# Side-chain replacements in an antibody Fv against translation initiation factor IF-1

The target is translation initiation factor IF-1 from Actinomycetes.

Target sequence (residues cited without a prefix): MAKEGAIEVEGRIIEPLPNAMFRVELDNGHKVLAHISGKMRQHYIRILPEDRVVVELSPYDLTRGRIVYRYK

Starting Fv (heavy chain H: and light chain L:, each numbered sequentially): VH: EVQLVQSGAEVKKPGESLKISCRGSGYTSKVNLIGWVRQMPGKGLEWMGIILLSNSDARYSPSFQGQVTISADKSINTAYLQWSSLKASDTAMYYCARLTFSKKYLTQSLEYWGQGTLVTVSS VL: DIQMTQSPSSLSASVGDRVTITCRASQSVGNNLNWYQQKPGKTPKLLIYAASSLQSGVPSRFSGSGSGTDFTLTISSLQPEDFATYYCQQMILPKGSSFGQGTKVEIK

This is the structural model for those sequences.
Amino acid sequence: MAKEGAIEVEGRIIEPLPNAMFRVELDNGHKVLAHISGKMRQHYIRILPEDRVVVELSPYDLTRGRIVYRYK
Amino acid sequence: EVQLVQSGAEVKKPGESLKISCRGSGYTSKVNLIGWVRQMPGKGLEWMGIILLSNSDARYSPSFQGQVTISADKSINTAYLQWSSLKASDTAMYYCARLTFSKKYLTQSLEYWGQGTLVTVSS
Amino acid sequence: DIQMTQSPSSLSASVGDRVTITCRASQSVGNNLNWYQQKPGKTPKLLIYAASSLQSGVPSRFSGSGSGTDFTLTISSLQPEDFATYYCQQMILPKGSSFGQGTKVEIK
Repeated sequence: MAKEGAIEVEGRIIEPLPNAMFRVELDNGHKVLAHISGKMRQHYIRILPEDRVVVELSPYDLTRGRIVYRYK
Repeated sequence: EVQLVQSGAEVKKPGESLKISCRGSGYTSKVNLIGWVRQMPGKGLEWMGIILLSNSDARYSPSFQGQVTISADKSINTAYLQWSSLKASDTAMYYCARLTFSKKYLTQSLEYWGQGTLVTVSS
Repeated sequence: DIQMTQSPSSLSASVGDRVTITCRASQSVGNNLNWYQQKPGKTPKLLIYAASSLQSGVPSRFSGSGSGTDFTLTISSLQPEDFATYYCQQMILPKGSSFGQGTKVEIK
């Protein structure tokens, strides 16, 4: 379920970063920094390079987001 | 289509309070950022601040912090601009505008504008 | 705060002229730069977003260029309906936004 006030975009995982962050390349070629959602952490979802994901971007900071879904 | 309709012109005296409105329609997204822009007579455009309708999170330009209140009622897609005590220097045209997000560029712009609300404050 | 400085503050030109308006940011804004047109007594209208992207419905004689700190709005062949004031605007949230002071274009 998308949070109210969030912009959803799709991309792929490029690499993990420190502090449970990930670099994600969006479908438009731009790169953003995202962390996994608490719900995905609660379900032990493992994020690997090249995984396709849905990222919620903050409308107040479009360079950062939250990974809320991983495609199989 | 997105439309923004502002409340009508106001003539007020110094010290009076005022709340003007900006009602939106035709929104296709739940992400509705409404900005406020001042234009004093014969002057340019000035950024006042912005509000996200969904949670009423308002952010102000430093020049307007503490000078006005920006608020929202998401149930009627309306943003407000409010003064507790008007000054003659508040005489201006006030515009609301809705931000559009570009996924391609990760940028935002003021694509949709209200018609403006003229506020005249004179003793 | 990011200061936006436009040049010139006003100009007069003939129909058919190439008109160039510049905008300088006090620090880099990347491509987060928009251009607006405002005709006398009218609501502002978005012309260019993301520095160089033409807004839908805007005539192709308008173009934008630049990135970082230096930006240009160009009208390739000025028309009588282009009499207006033009504003640049940077928009980088959460830092906020600011407009240039405007450039008034008068038709000779």

Every structure here is predicted, and every binding outcome is inferred from those predictions rather than measured.

## H:L52->F and H:L106->F

Together, H:L52->F and H:L106->F give a large predicted loss against the starting sequence. Beforehand, H:L52 in CDR-H2 rests against Y60 and shares a backbone hydrogen bond with it, while H:L106 in CDR-H3 lies on the strand residues L26 and H30. The mutant cannot be placed reliably on the target. A rigid ring may be too bulky at either site, and neither replacement is kept.

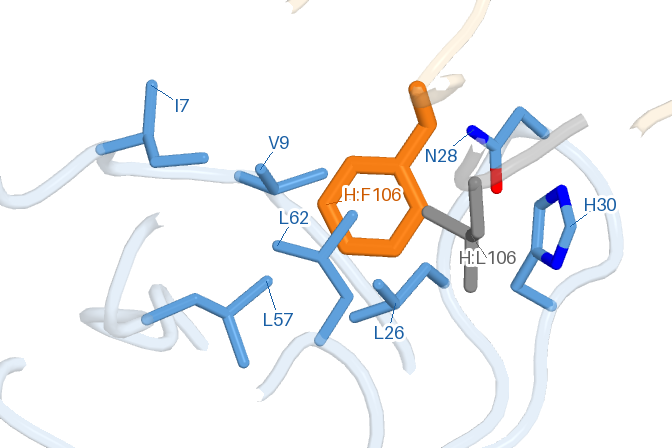
H:L106->F near L26, H30 and L62, with the old side chain in gray, the new one in orange and target residues in blue. The close-ups each come from a single predicted structure, whose polar contacts are dashed; the discussion ignores those that don't recur across predictions.

## H:L33->Y

The single replacement H:L33->Y in CDR-H1 brings a predicted loss. The leucine contacts the loop residues P59 and Y60, whereas the tyrosine mutant has no dependable binding geometry. The space beside this loop probably suits an aliphatic side chain better than a long ring with a polar tip, and the leucine stays.

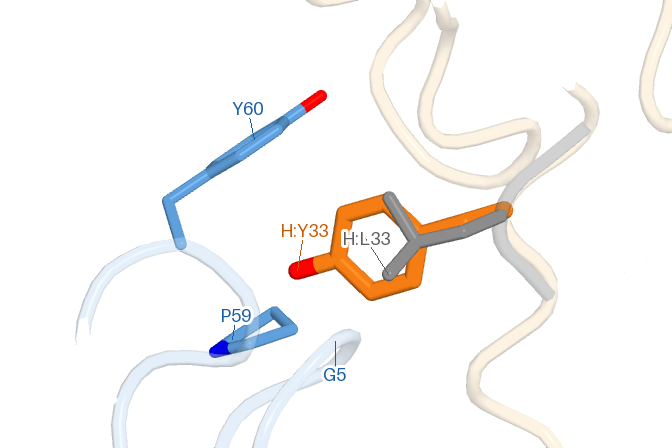
H:L33->Y overlaid on the parent pose, beside G5, P59 and Y60.

## H:R59->K, H:K104->V and H:L106->Y

A predicted loss follows from H:R59->K, H:K104->V and H:L106->Y. In the parent sequence, H:R59 of CDR-H2 lies against Y60, H:K104 of CDR-H3 has a backbone hydrogen bond to H30, and H:L106 covers L26 and H30. Lysine keeps arginine's charge but lacks the flat guanidinium group that suits an aromatic neighbor. The mutant's contacts are too uncertain to separate that effect from the CDR-H3 changes, and all three are dropped.

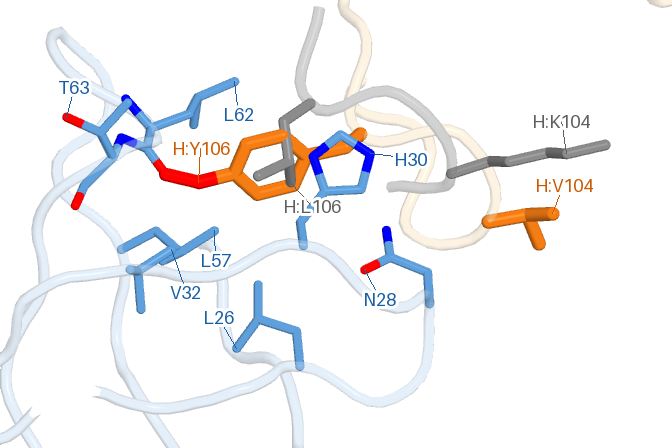
H:L106->Y and H:K104->V with L26, N28 and H30.

## H:I50->V and L:L93->M

With H:I50->V and L:L93->M, predicted binding is essentially unchanged. In CDR-H2, H:I50 only grazes Y60, while the smaller valine settles against it. In CDR-L3, methionine contacts D61 where leucine contacted Y60, and L:P94 now meets Y60. Packing seems to be redistributed without net benefit, and the parent sequence is retained.

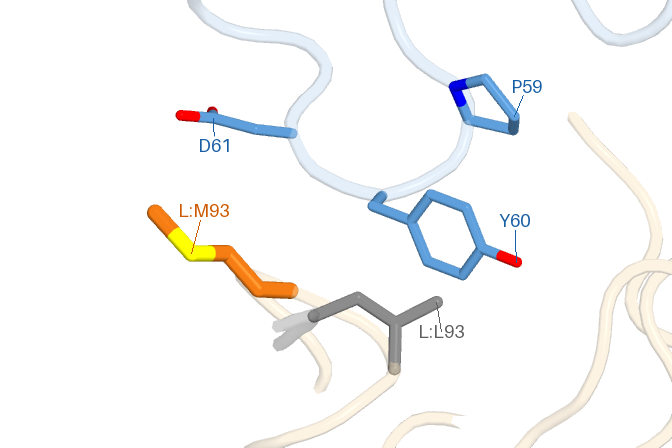
L:L93->M beside P59, Y60 and D61.

## H:S54->D and H:L106->M

The pair H:S54->D and H:L106->M produces a predicted gain and is carried forward. In CDR-H2, serine touches only E4. Aspartate also reaches G5 and hydrogen-bonds to its backbone, although it brings a negative charge close to that of E4. H:M106 keeps the contacts with L26 and H30 and adds N28 and L62, plausibly because an unbranched, flexible chain can follow this surface. H:I50 and L:P94 also close in on Y60. Either replacement could account for the gain.

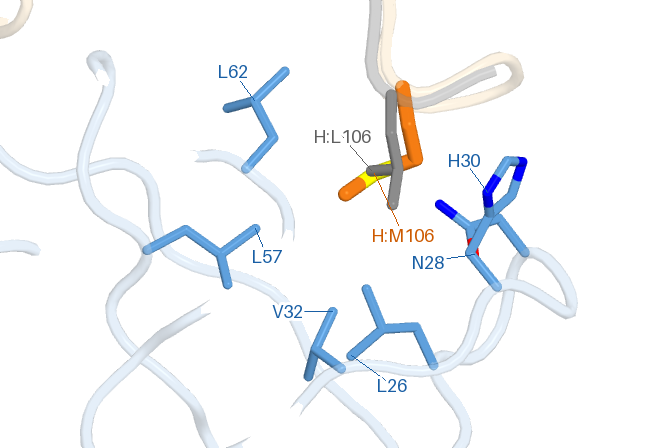
H:L106->M among L26, N28, H30 and L62.

## H:L52->M and H:R59->I

Relative to the new parent sequence, H:L52->M with H:R59->I causes a large predicted loss. Both original residues lean on Y60, and H:L52 adds a backbone hydrogen bond to it and a contact with P59. No convincing complex emerges for the mutant, which is discarded. Reshaping two neighbors of Y60 at once may dismantle the site that holds its ring.

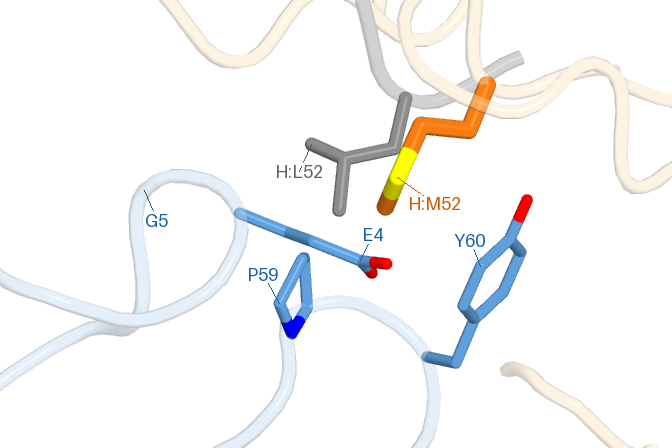
H:L52->M with E4, G5, P59 and Y60.

## H:K30->H and H:K104->Y

Combining H:K30->H with H:K104->Y leads to a predicted loss, so both lysines stay. H:K30 in CDR-H1 brushes E4 and G5, and histidine makes no lasting contact. H:K104 now only skims N28 and H30, as does tyrosine. Elsewhere, H:I50 parts from Y60 and H:L52 from P59. The cost may lie in those indirect changes or in removing positive charge near an acidic surface, since the direct contacts explain little.

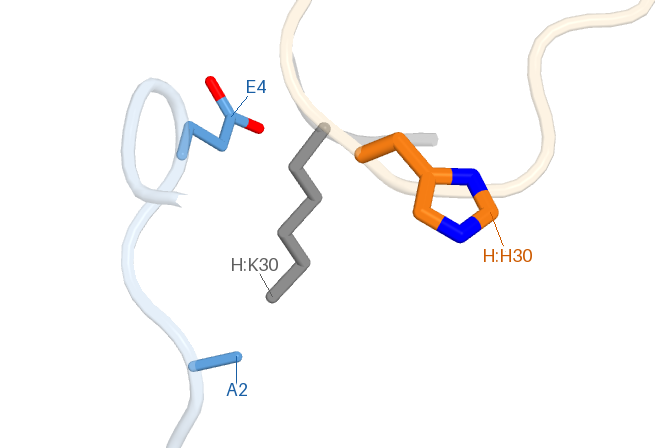
H:K30->H near A2 and E4.

## H:V31->T, H:L52->R and L:L93->W

The mutant carrying H:V31->T, H:L52->R and L:L93->W shows a large predicted loss and is set aside. H:V31 in CDR-H1 normally nestles against G5, A6, I7 and P59, and both leucines border Y60. The replacements put a hydroxyl, a charge and a large ring where aliphatic groups were packed. Any of these could be disruptive, but the mutant's placement is too doubtful to tell.

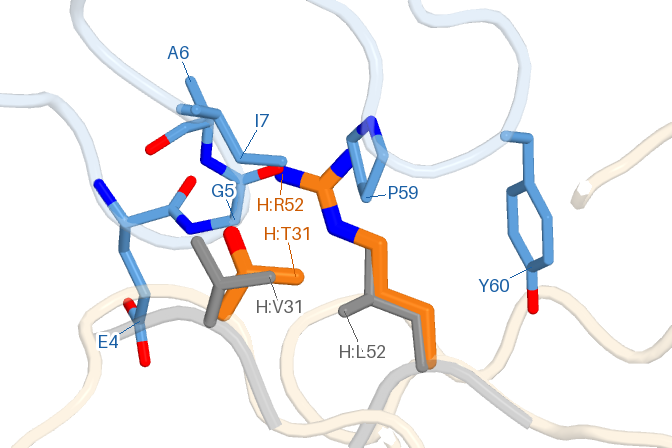
H:V31->T and H:L52->R superimposed on the parent pose, with G5, A6, I7, P59 and Y60.

## H:D54->N, H:R59->I and H:T107->L

For H:D54->N, H:R59->I and H:T107->L, the result is a large predicted loss. In the parent sequence, H:D54 engages E4 and G5, H:R59 flanks Y60, and H:T107 in CDR-H3 scarcely reaches L62. Asparagine should relieve repulsion from E4, so the short, branched isoleucine beside Y60 is a likelier cause. That remains an inference without a trustworthy model of the complex, and none of the three is kept.

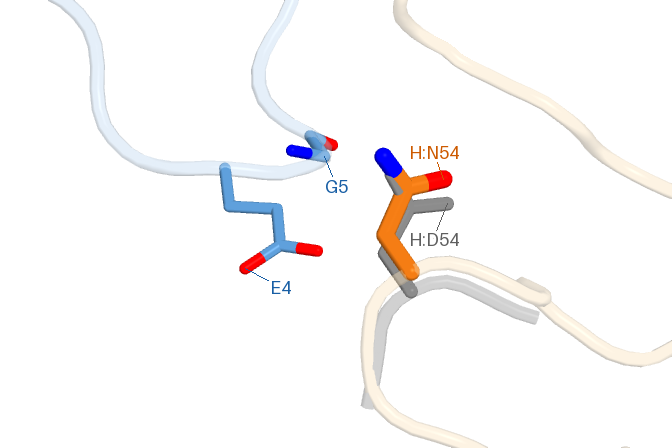
H:D54->N next to E4 and G5.

## H:K30->L

On its own, H:K30->L is neutral in the prediction. The lysine's glancing contact with E4 and G5 gives way to a hydrogen bond between the main chains of H:L30 and G5, while H:M106 loses touch with L62. A positive charge here therefore appears dispensable. The parent sequence stays as it is.

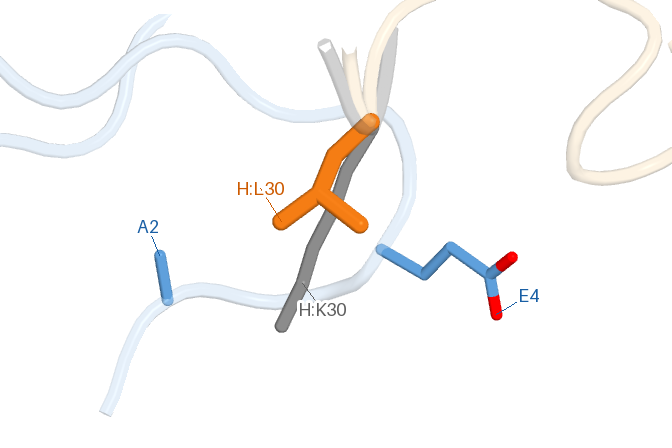
H:K30->L near A2 and E4.

## H:L52->N and H:D54->S

Neither a predicted gain nor a loss comes from H:L52->N with the reversion H:D54->S. Asparagine gives up P59 but preserves both the packing and the backbone hydrogen bond with Y60. It also bonds to the G5 backbone, which serine, touching only E4, no longer does. H:M106 separates from L62. Being close to leucine in size, asparagine may fit the site and take over the aspartate's role at G5. The pair is not adopted.

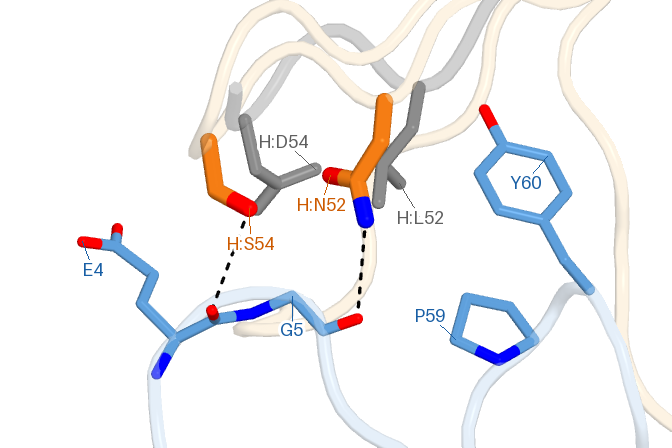
H:L52->N and H:D54->S with E4, G5, P59 and Y60.

## H:L33->P, H:K103->S and L:L93->F

A large predicted loss accompanies H:L33->P, H:K103->S and L:L93->F. The two leucines help enclose Y60, and H:K103 in CDR-H3 lies along V9 with a backbone hydrogen bond to N28. Proline may distort CDR-H1, serine may be too short to cover V9, and phenylalanine may crowd Y60. The mutant's binding mode is unresolved, and the parent sequence stands.

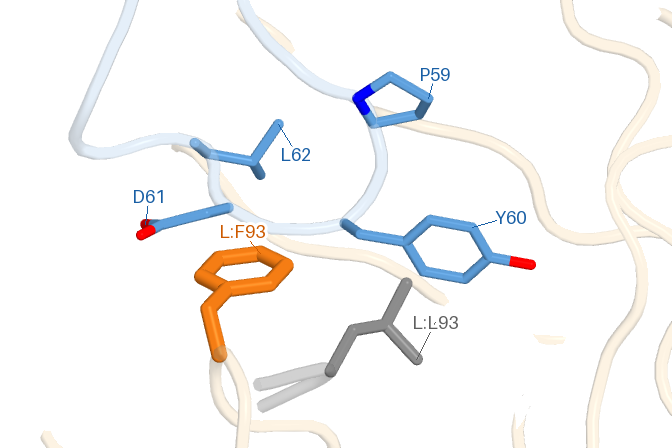
L:L93->F laid over the parent pose, beside P59, Y60, D61 and L62.

## L:P94->L

L:P94->L in CDR-L3 yields a predicted gain and joins the parent sequence. Proline contacts Y60 and D61. Leucine keeps the D61 contact and forms a main-chain hydrogen bond with the backbone of Y60, although H:M106 moves off L62. Replacing proline frees the backbone and restores an amide hydrogen, so the benefit may owe more to the main chain than to the leucine side chain.

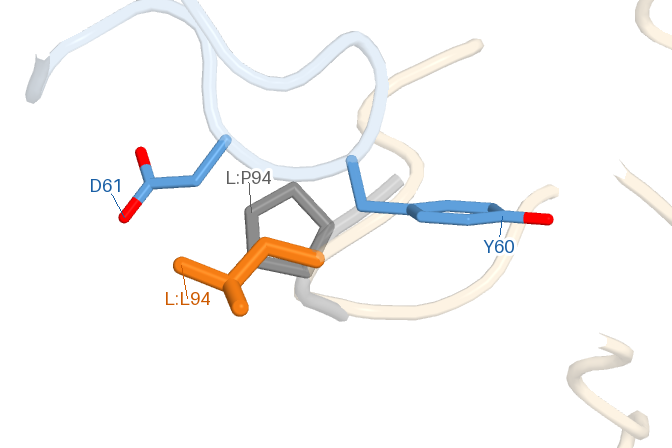
L:P94->L with Y60 and D61.

## H:K103->H

H:K103->H results in a predicted loss and is not retained. Histidine preserves the V9 contact and the backbone hydrogen bond to N28, but lacks the bond that lysine makes to the E8 backbone in the current parent sequence. Meanwhile, H:M106 picks up L57 and H:L52 releases P59. Giving up a hydrogen bond with none in exchange is a plausible cause.

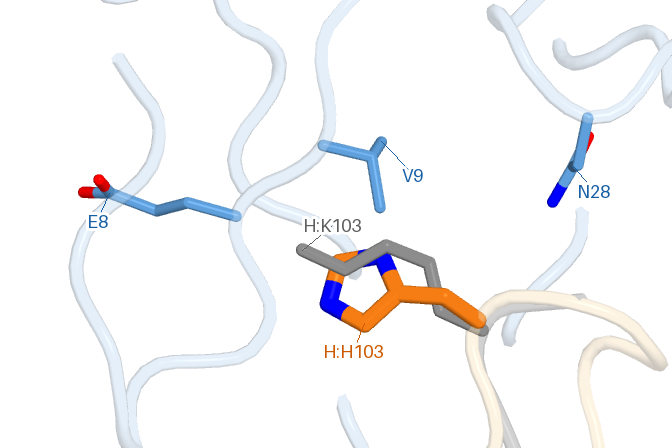
H:K103->H near E8, V9 and N28.

## H:V31->I, H:R59->Y and H:M106->Y

Introducing H:V31->I, H:R59->Y and H:M106->Y gives a large predicted loss. Before the change, H:V31 fits against G5, A6 and P59, H:R59 against Y60, and H:M106 against L26, N28 and H30. Afterward, the Fv has no well-defined position on the target. Bulkier or stiffer groups may not fit these already occupied sites, and the parent sequence is kept.

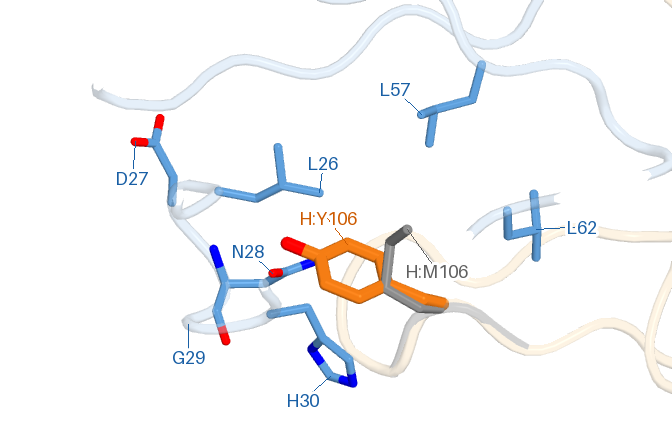
H:M106->Y overlaid on the parent pose, with L26, N28, H30 and L62.

## H:K103->Y, H:K104->F and H:Q108->W

The CDR-H3 replacements H:K103->Y, H:K104->F and H:Q108->W deliver a predicted gain, and all are kept. H:Y103 loses the bond to E8 but retains the V9 contact and the backbone bond to N28. Unlike histidine, it also rests on N28 and hydrogen-bonds to the backbones of D27 and N28. H:F104 makes a backbone hydrogen bond to H30, which lysine hardly reached. H:W108 preserves glutamine's bond to the P59 backbone and lies against I7 and P59 instead of L62.

H:M106 regains L62, while H:L33 and H:L52 lose P59 and H:I50 loses Y60. Rings that combine broad packing with a hydrogen-bond donor may outweigh those lost contacts, but no replacement can be credited alone.

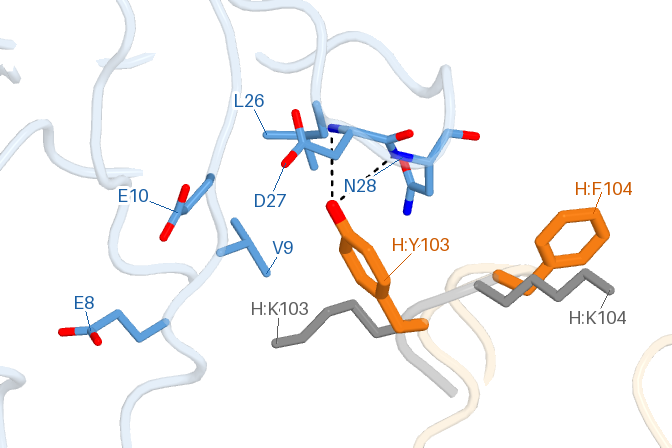
H:K103->Y and H:K104->F with V9, L26, D27 and N28.

## The combined replacements

The best design carries H:S54->D, H:K103->Y, H:K104->F, H:L106->M, H:Q108->W and L:P94->L. It shows a large predicted gain over the starting Fv, and its interface is modelled with confidence.

Final Fv: VH: EVQLVQSGAEVKKPGESLKISCRGSGYTSKVNLIGWVRQMPGKGLEWMGIILLDNSDARYSPSFQGQVTISADKSINTAYLQWSSLKASDTAMYYCARLTFSYFYMTWSLEYWGQGTLVTVSS VL: DIQMTQSPSSLSASVGDRVTITCRASQSVGNNLNWYQQKPGKTPKLLIYAASSLQSGVPSRFSGSGSGTDFTLTISSLQPEDFATYYCQQMILLKGSSFGQGTKVEIK

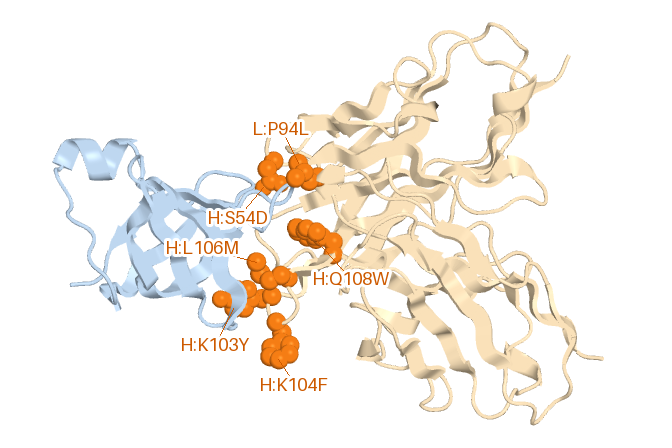
The whole final complex, with the target in pale blue, the Fv in pale orange and side chains that differ from the start as orange spheres.

At the target loop from P59 to L62, the predictions favor surrounding Y60 with the side chains of H:L33, H:R59 and L:L93, supported by backbone hydrogen bonds from H:D57 and a non-proline residue at L:94. Near the target's N terminus, they favor compact side chains at H:31, H:52 and H:54 against G5, with the framework residue H:K74 forming a salt bridge to E4.

In CDR-H3, the favored combination places H:F101 on I7 and L62 and a flexible methionine at H:106 across L26, N28, H30 and L62. Aromatic hydrogen-bond donors at H:103 and H:108 cover V9 and I7 while reaching the target's backbone, and H:104 contributes a backbone bond to H30.

The predictions most directly disfavor tyrosine at H:33 and histidine at H:103, each tested alone. On evidence from combined replacements only, they also argue against replacing H:V31 or H:R59, putting a longer or bulkier side chain at H:52, and placing aromatic rings at H:106 or L:93.